# Fitting a minibinder to S-adenosylhomocysteine hydrolase

An isoleucine projects from a loop of the target, flanked by serines and a threonine, so a greasy knob sits right beside hydrogen-bonding groups. The target is S-adenosylhomocysteine hydrolase from Betaproteobacteria, possibly a single domain of it. All structures and binding outcomes here are computed predictions; nothing comes from an assay.

Target: MPKMNLEERIEMSIARSKPNVFLRKDFERFGGYDQVGRALRAAIRKGFLVKAGYGIYVKAKKSSITGNPIPVVPLVQLGLEALSKMGVEADVGASAKEYISGKSTQMPMAPVVNIGKARVARKIGFGGKQIRYEK

Starting binder, 68 residues: MKFNLKPQKVTKKSLQETLDYLKEEAKKNPGSKLIRKAKKLLEKVMKEGPNSLAGQEYFAFAFEENKQ

Here is the predicted structure of the unmutated complex.
Amino acid sequence: MPKMNLEERIEMSIARSKPNVFLRKDFERFGGYDQVGRALRAAIRKGFLVKAGYGIYVKAKKSSITGNPIPVVPLVQLGLEALSKMGVEADVGASAKEYISGKSTQMPMAPVVNIGKARVARKIGFGGKQIRYEK
Amino acid sequence: MKFNLKPQKVTKKSLQETLDYLKEEAKKNPGSKLIRKAKKLLEKVMKEGPNSLAGQEYFAFAFEENKQ
């Protein structure tokens, strides 16, 4: 059987994984820090992932308009997935909760995530938009 | 001159102004698939919200267009 190199092993792991979001630490089992870093940059170049923040990677799909890679899930969902992997208990913002529950007819305009008492310094974003944290 | 396809503040008003611009560009350039796709996508954003998958795709496109 042909041996898969580290890049190919990481690509297969991404393709087979159920989660959409990966942290840098999710790939430590494949090799050294620099080797993994190079493989992740290659996966981004090939369009398997997009970067959504420092050490935060998301499965990608091709934009129907440009063909460029974009996350497979909306920014709020990818933010919630990333925060959960970091051990942060988070939820959609208050405006979104009211809209989803039918208490409000006003569609939320900003990508807000409620982090409660947690302190999060991570910037999570894509395409010139970033998650806004509220408490 | 290029209109800013990604408004600084995303509101119902700014999205409608952007849609009005794209409607006019579609009339001026009826053969442009890019303009037609952008208009249709922004129409979906108006319905589903800027935080939907349609919003994600539109604003990524608009961000890339503003870099040019």

That isoleucine is the target's I65, met by the binder's second and third helices. The third helix also lies along target P71 to P74 and F126 to K129, while the loop before it reaches target M109 to P111. Each round mutates the best design so far and is compared with it.

## Round 1: E57D and E65Q

With E57D and E65Q, both in helix 3, the design is expected to be a stronger binder. The shorter aspartate keeps glutamate's hydrogen bonds to target S63 and S64, perhaps with less flexibility to give up. Binder position 65 makes no steady contact either way, though its lost charge could matter. Both mutations carry forward.

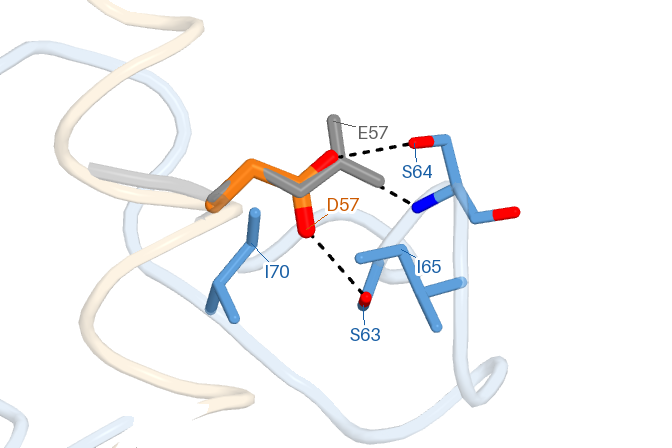
E57D beside target S63, S64, I65 and I70, with the old side chain gray, the new one orange and the target blue. Only one of the repeated predictions is pictured each time, with dashes for its possible hydrogen bonds; the discussion ignores those that don't recur across predictions.

## Round 2: K37W and A60M

K37W and A60M give what is expected to be a much weaker binder. Previously K37, in helix 2, rested on target I65, and A60, in helix 3, on target F126. Now no reliable complex emerges, possibly because one or both larger side chains lack room.

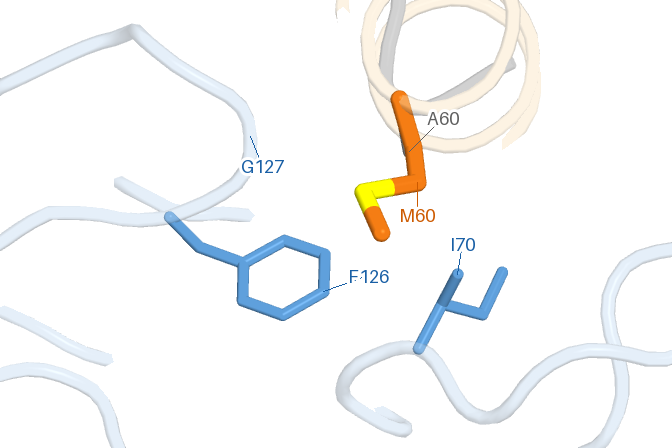
A60M with target I70, F126 and G127.

## Round 3: K12I and N51D

K12I and N51D leave predicted binding about the same. In helix 1, isoleucine sits against target M109, which lysine only grazed. Loop residue 51 trades its hydrogen bond to the target's A110 backbone for bonds to the L75 and V76 backbone, plausibly an even exchange. Neither mutation stays.

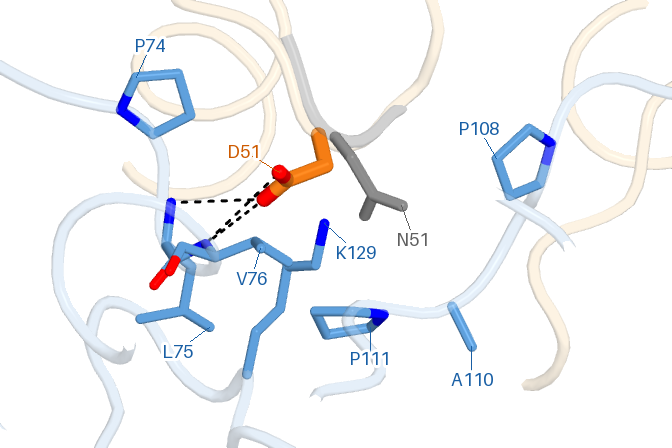
N51D among target P74, L75, V76, A110 and P111.

## Round 4: D57N and F59I

A much weaker binder is expected from D57N and F59I. N57 still hydrogen-bonds to the target serines, though it loses the bond to the S64 backbone, and I59 still lies against target K129. Losing either the negative charge or the broad aromatic face could be responsible.

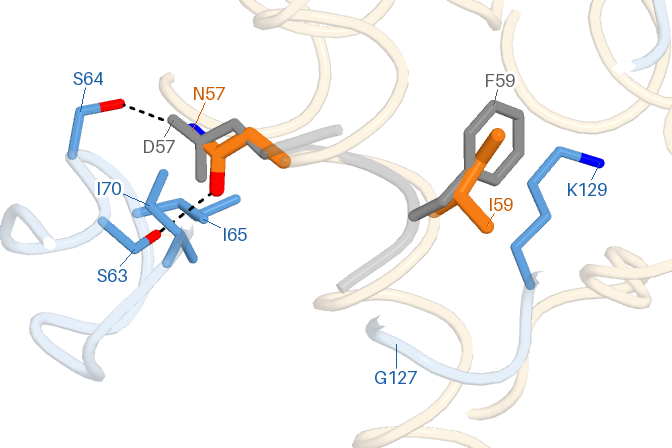
D57N and F59I with target S63, S64, I70 and K129.

## Round 5: L41V and M46F

After L41V and M46F in helix 2, we expect a stronger binder. Valine touches target I65 as leucine did, and phenylalanine, like methionine, only brushes target M107. Binder D57 now reaches I65 too, so the smaller valine may let that knob settle closer. Both mutations are kept.

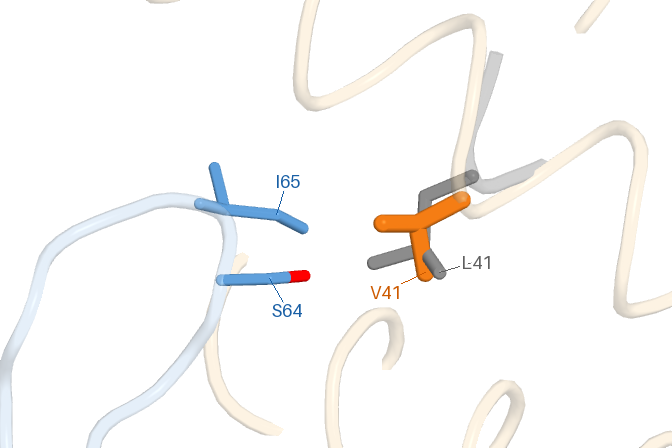
L41V next to target S64 and I65.

## Round 6: L15A and E64P

The L15A and E64P variant is expected to be a far weaker binder. Helix 1 loses a faint contact with target M109, and E64's hydrogen bond to target N68 disappears. Proline may also distort helix 3, where D57 loses touch with target I65 and F63 with target G127.

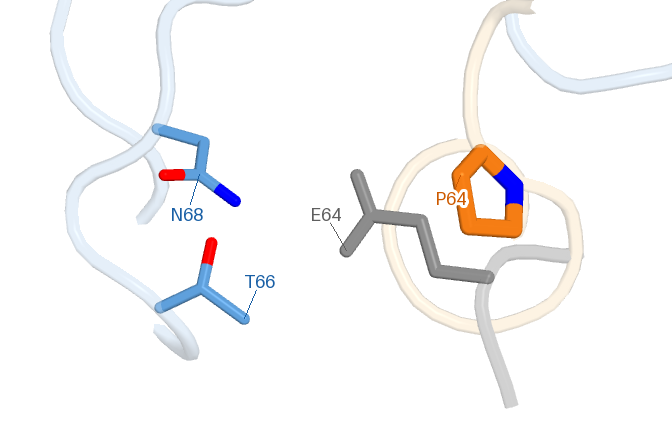
E64P near target T66 and N68.

## Round 7: V41I and P50F

V41I with P50F is expected to make a weaker binder. Yet both gain contacts: I41 adds target S64 to I65, and loop residue F50 adds target M107 to M109. The extra bulk may crowd the serine loop, or the binder's own loop may miss proline's rigidity.

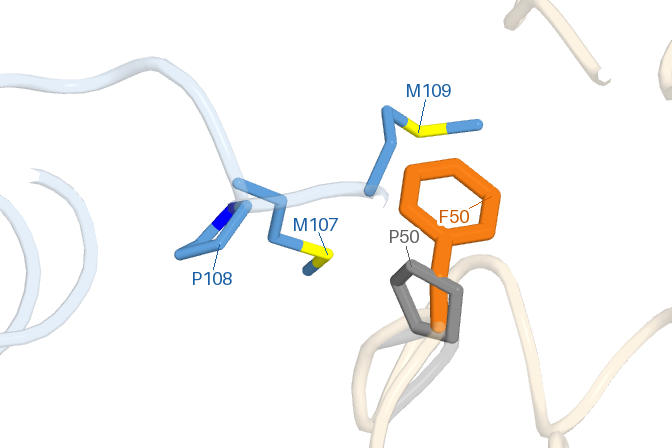
P50F with target M107, P108 and M109.

## Round 8: L15F and F59Y

L15F and F59Y also yield an expected weaker binder. Position 15 loses its slight touch on target M109, while tyrosine rests on target K129 much as phenylalanine did. These small contact changes do not explain the result.

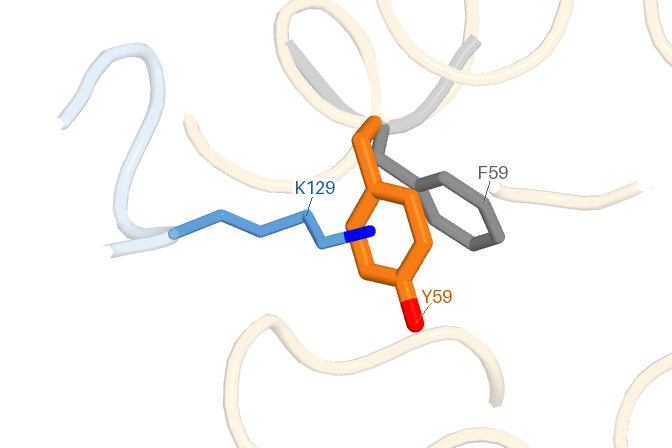
F59Y beside target K129.

## Round 9: Q56W and F63H

For Q56W and F63H in helix 3, the expectation is a weaker binder. Tryptophan spreads onto target L75, L78 and F126 but forfeits glutamine's hydrogen bond to the L75 backbone. Histidine keeps the contacts with target G127 and G128. A polar side chain may simply suit this exposed backbone better than a large ring does.

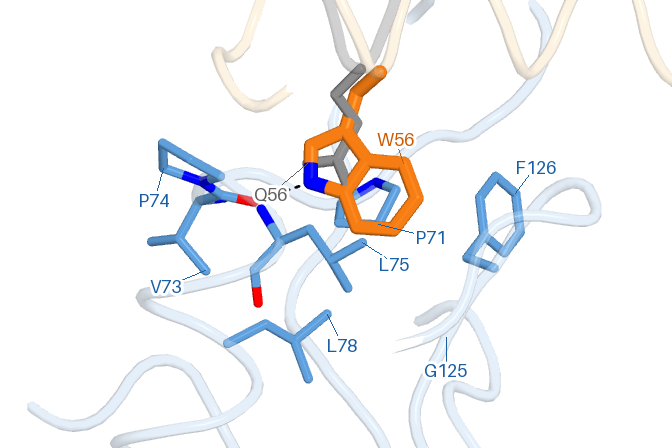
Q56W among target P71, V73, P74, L75, L78 and F126.

## Round 10: V10A and P50R

V10A and P50R are expected to produce a much weaker binder. Both loop residues lay near target M109, P50 the more closely, and the variant has no convincing bound arrangement. Arginine is flexible and charged, a plausible mismatch for this nonpolar patch.

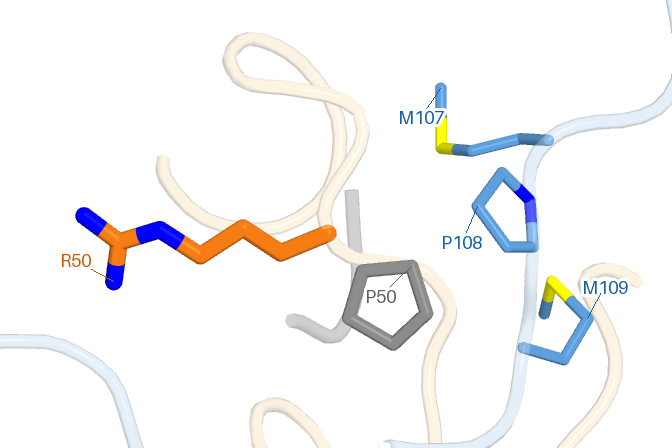
P50R, laid onto the earlier design's pose, with target M107, P108 and M109.

## Round 11: N51D and A60I

Pairing N51D with A60I gives an expected weaker binder. This time D51 loses its hold on target A110 and P111 without finding replacement hydrogen bonds. I60 adds target I70 to its F126 contact. As N51D was tolerated in round 3, crowding at position 60 is a suspect, although the surrounding design has changed since.

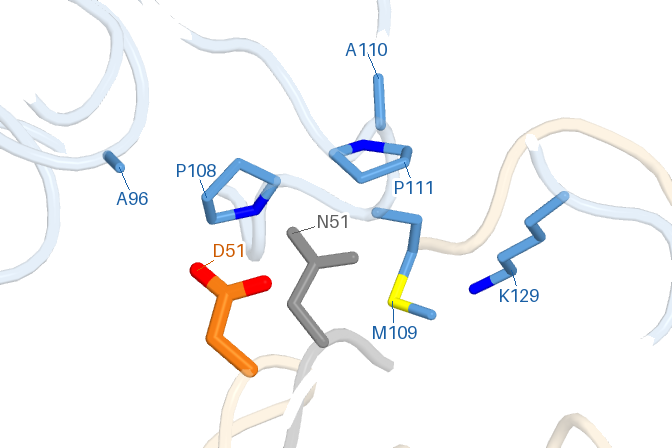
N51D with target P108, M109, A110, P111 and K129.

## Round 12: S52F and F61L

S52F and F61L should make a far weaker binder, by prediction. Loop residue S52 had skimmed target P74, and F61 in helix 3 had covered target I65 and T66. The complex can no longer be placed with confidence, perhaps from too much bulk at 52 or too little at 61.

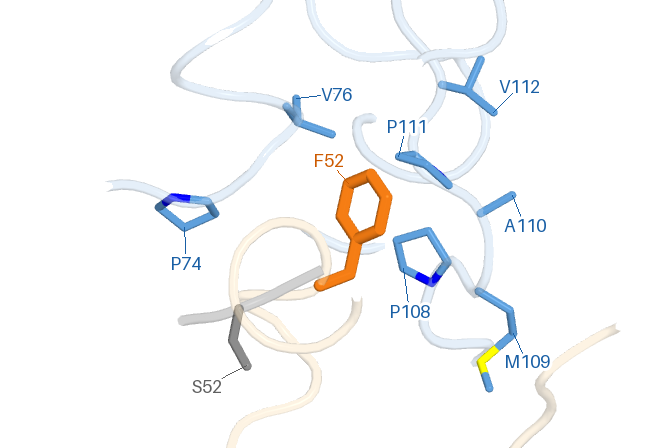
S52F, laid onto the earlier design's pose, near target P74, V76 and P108 to V112.

## Round 13: Y58F and F63M

With Y58F and F63M in helix 3, the design is expected to be a much stronger binder. F58 just brushes target I65, as tyrosine did, and M63 touches target G127 and G128 more lightly than the ring it replaces. The gains appear elsewhere: binder P7 settles on target G128 and K129, and binder Q8 hydrogen-bonds to the target's Q130 backbone. Removing the ring at 63 may make room for that segment. Both mutations carry forward.

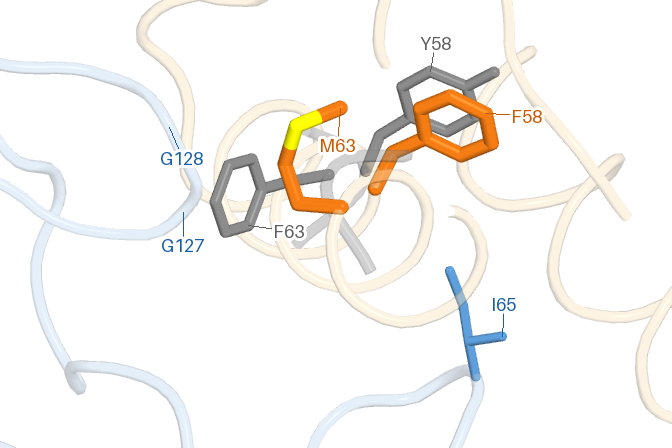
F63M and Y58F with target I65, G127 and G128.

## Round 14: Q8E and A38L

Q8E and A38L turn this into what is expected to be a much weaker binder. Glutamate, which lacks glutamine's amide donor, loses the Q130 backbone bond and only grazes target G128 and R132. In helix 2, L38 still touches target I65, but binder L34 no longer does, suggesting crowding.

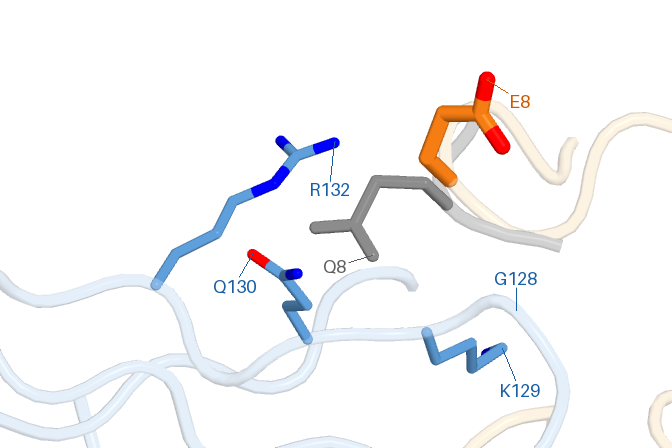
Q8E with target G128, K129, Q130 and R132.

## Round 15: K12M and M63Q

K12M and M63Q are expected to give a binder of about equal strength. M12 rests more firmly on target M109, and Q63 on target G128. Position 63 seems to accept a flexible chain whether or not it is polar. Neither mutation is retained.

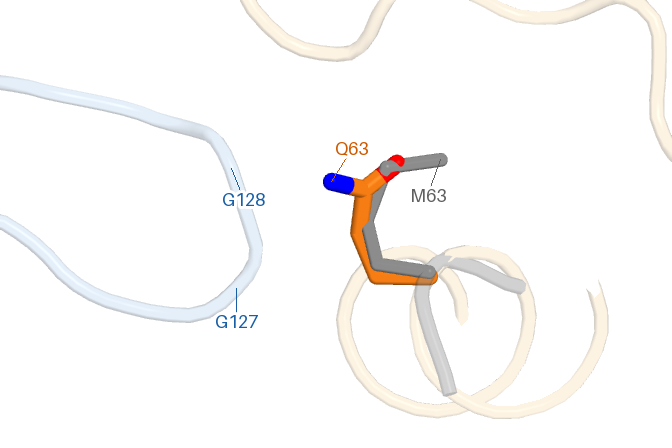
M63Q beside target G127 and G128.

## Round 16: D57Y and F61L

We expect a much weaker binder from D57Y and F61L. The binder moves to a different pose: position 57 leaves target S63 and S64 for a patch around Y99 and M107, and position 61 leaves target I65 for P74, V76 and M109. The pair apparently removes the grip on the serine loop.

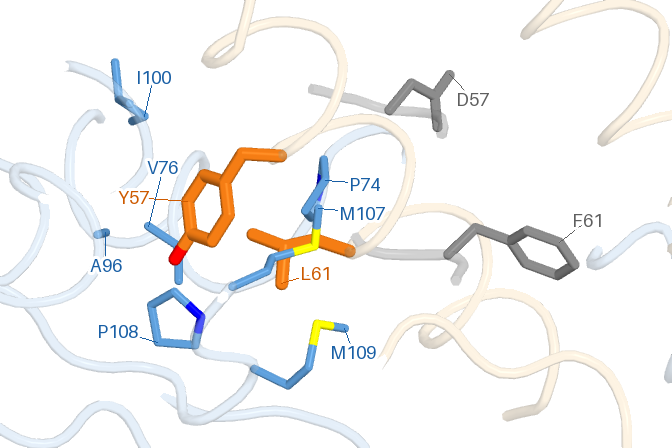
D57Y and F61L, with the old binder laid onto the new pose, near target P74, V76, I100, M107 and M109.

## Round 17: L34Y and A38M

L34Y and A38M in helix 2 are expected to leave a far weaker binder. Y34 still meets target I65, but M38 hardly does, and binder K37 loses it. As in round 14, a larger residue at 38 may disrupt the cradle around the isoleucine.

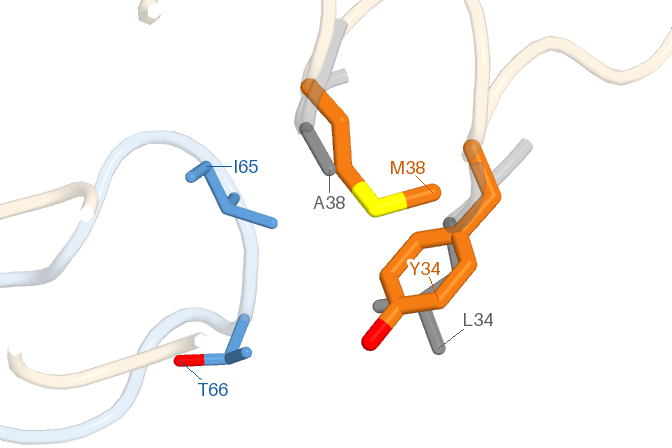
L34Y and A38M around target I65 and T66.

## What the target wants

The best design overall comes from round 13 and carries L41V, M46F, E57D, Y58F, F63M and E65Q. It is expected to be a much stronger binder than the start, with a confidently modelled interface.

Final binder: MKFNLKPQKVTKKSLQETLDYLKEEAKKNPGSKLIRKAKKVLEKVFKEGPNSLAGQDFFAFAMEQNKQ

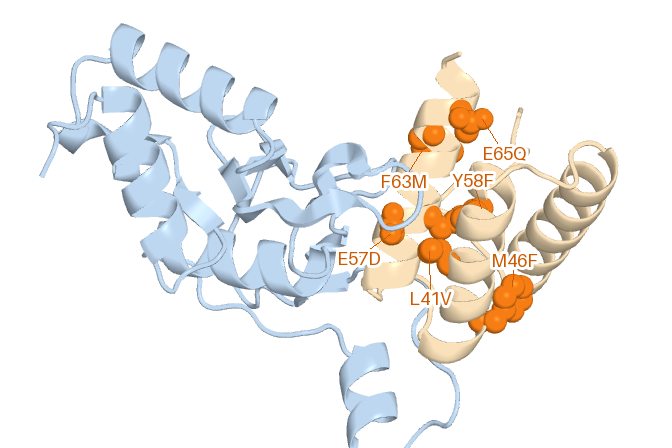
The final complex, with the target pale blue, the binder pale orange and side chains that differ from the start as orange spheres.

Because mutations came in pairs, preferences at single positions remain inferences. The predictions favor a snug cradle for target I65, built from binder L34, K37, a small A38, V41 and aromatic F61. Beside it, they favor a short acid at binder position 57 for target S63 and the S64 backbone, and E64 for target N68.

Exposed target backbone appears to suit amides: binder Q56 for P71, V73 and L75, N51 for A110, and Q8 for Q130. Between these anchors, binder P50 covers target M109, L53 covers V73 and P74, A60 meets F126, and F59 and P7 lie on K129. A flexible, nonaromatic residue is favored at binder position 63, while position 12 is tolerant.

The predictions argue against extra bulk at binder positions 38 and 60, replacing P50 or F61, and putting proline in helix 3. Touching more of this target does not by itself improve predicted binding.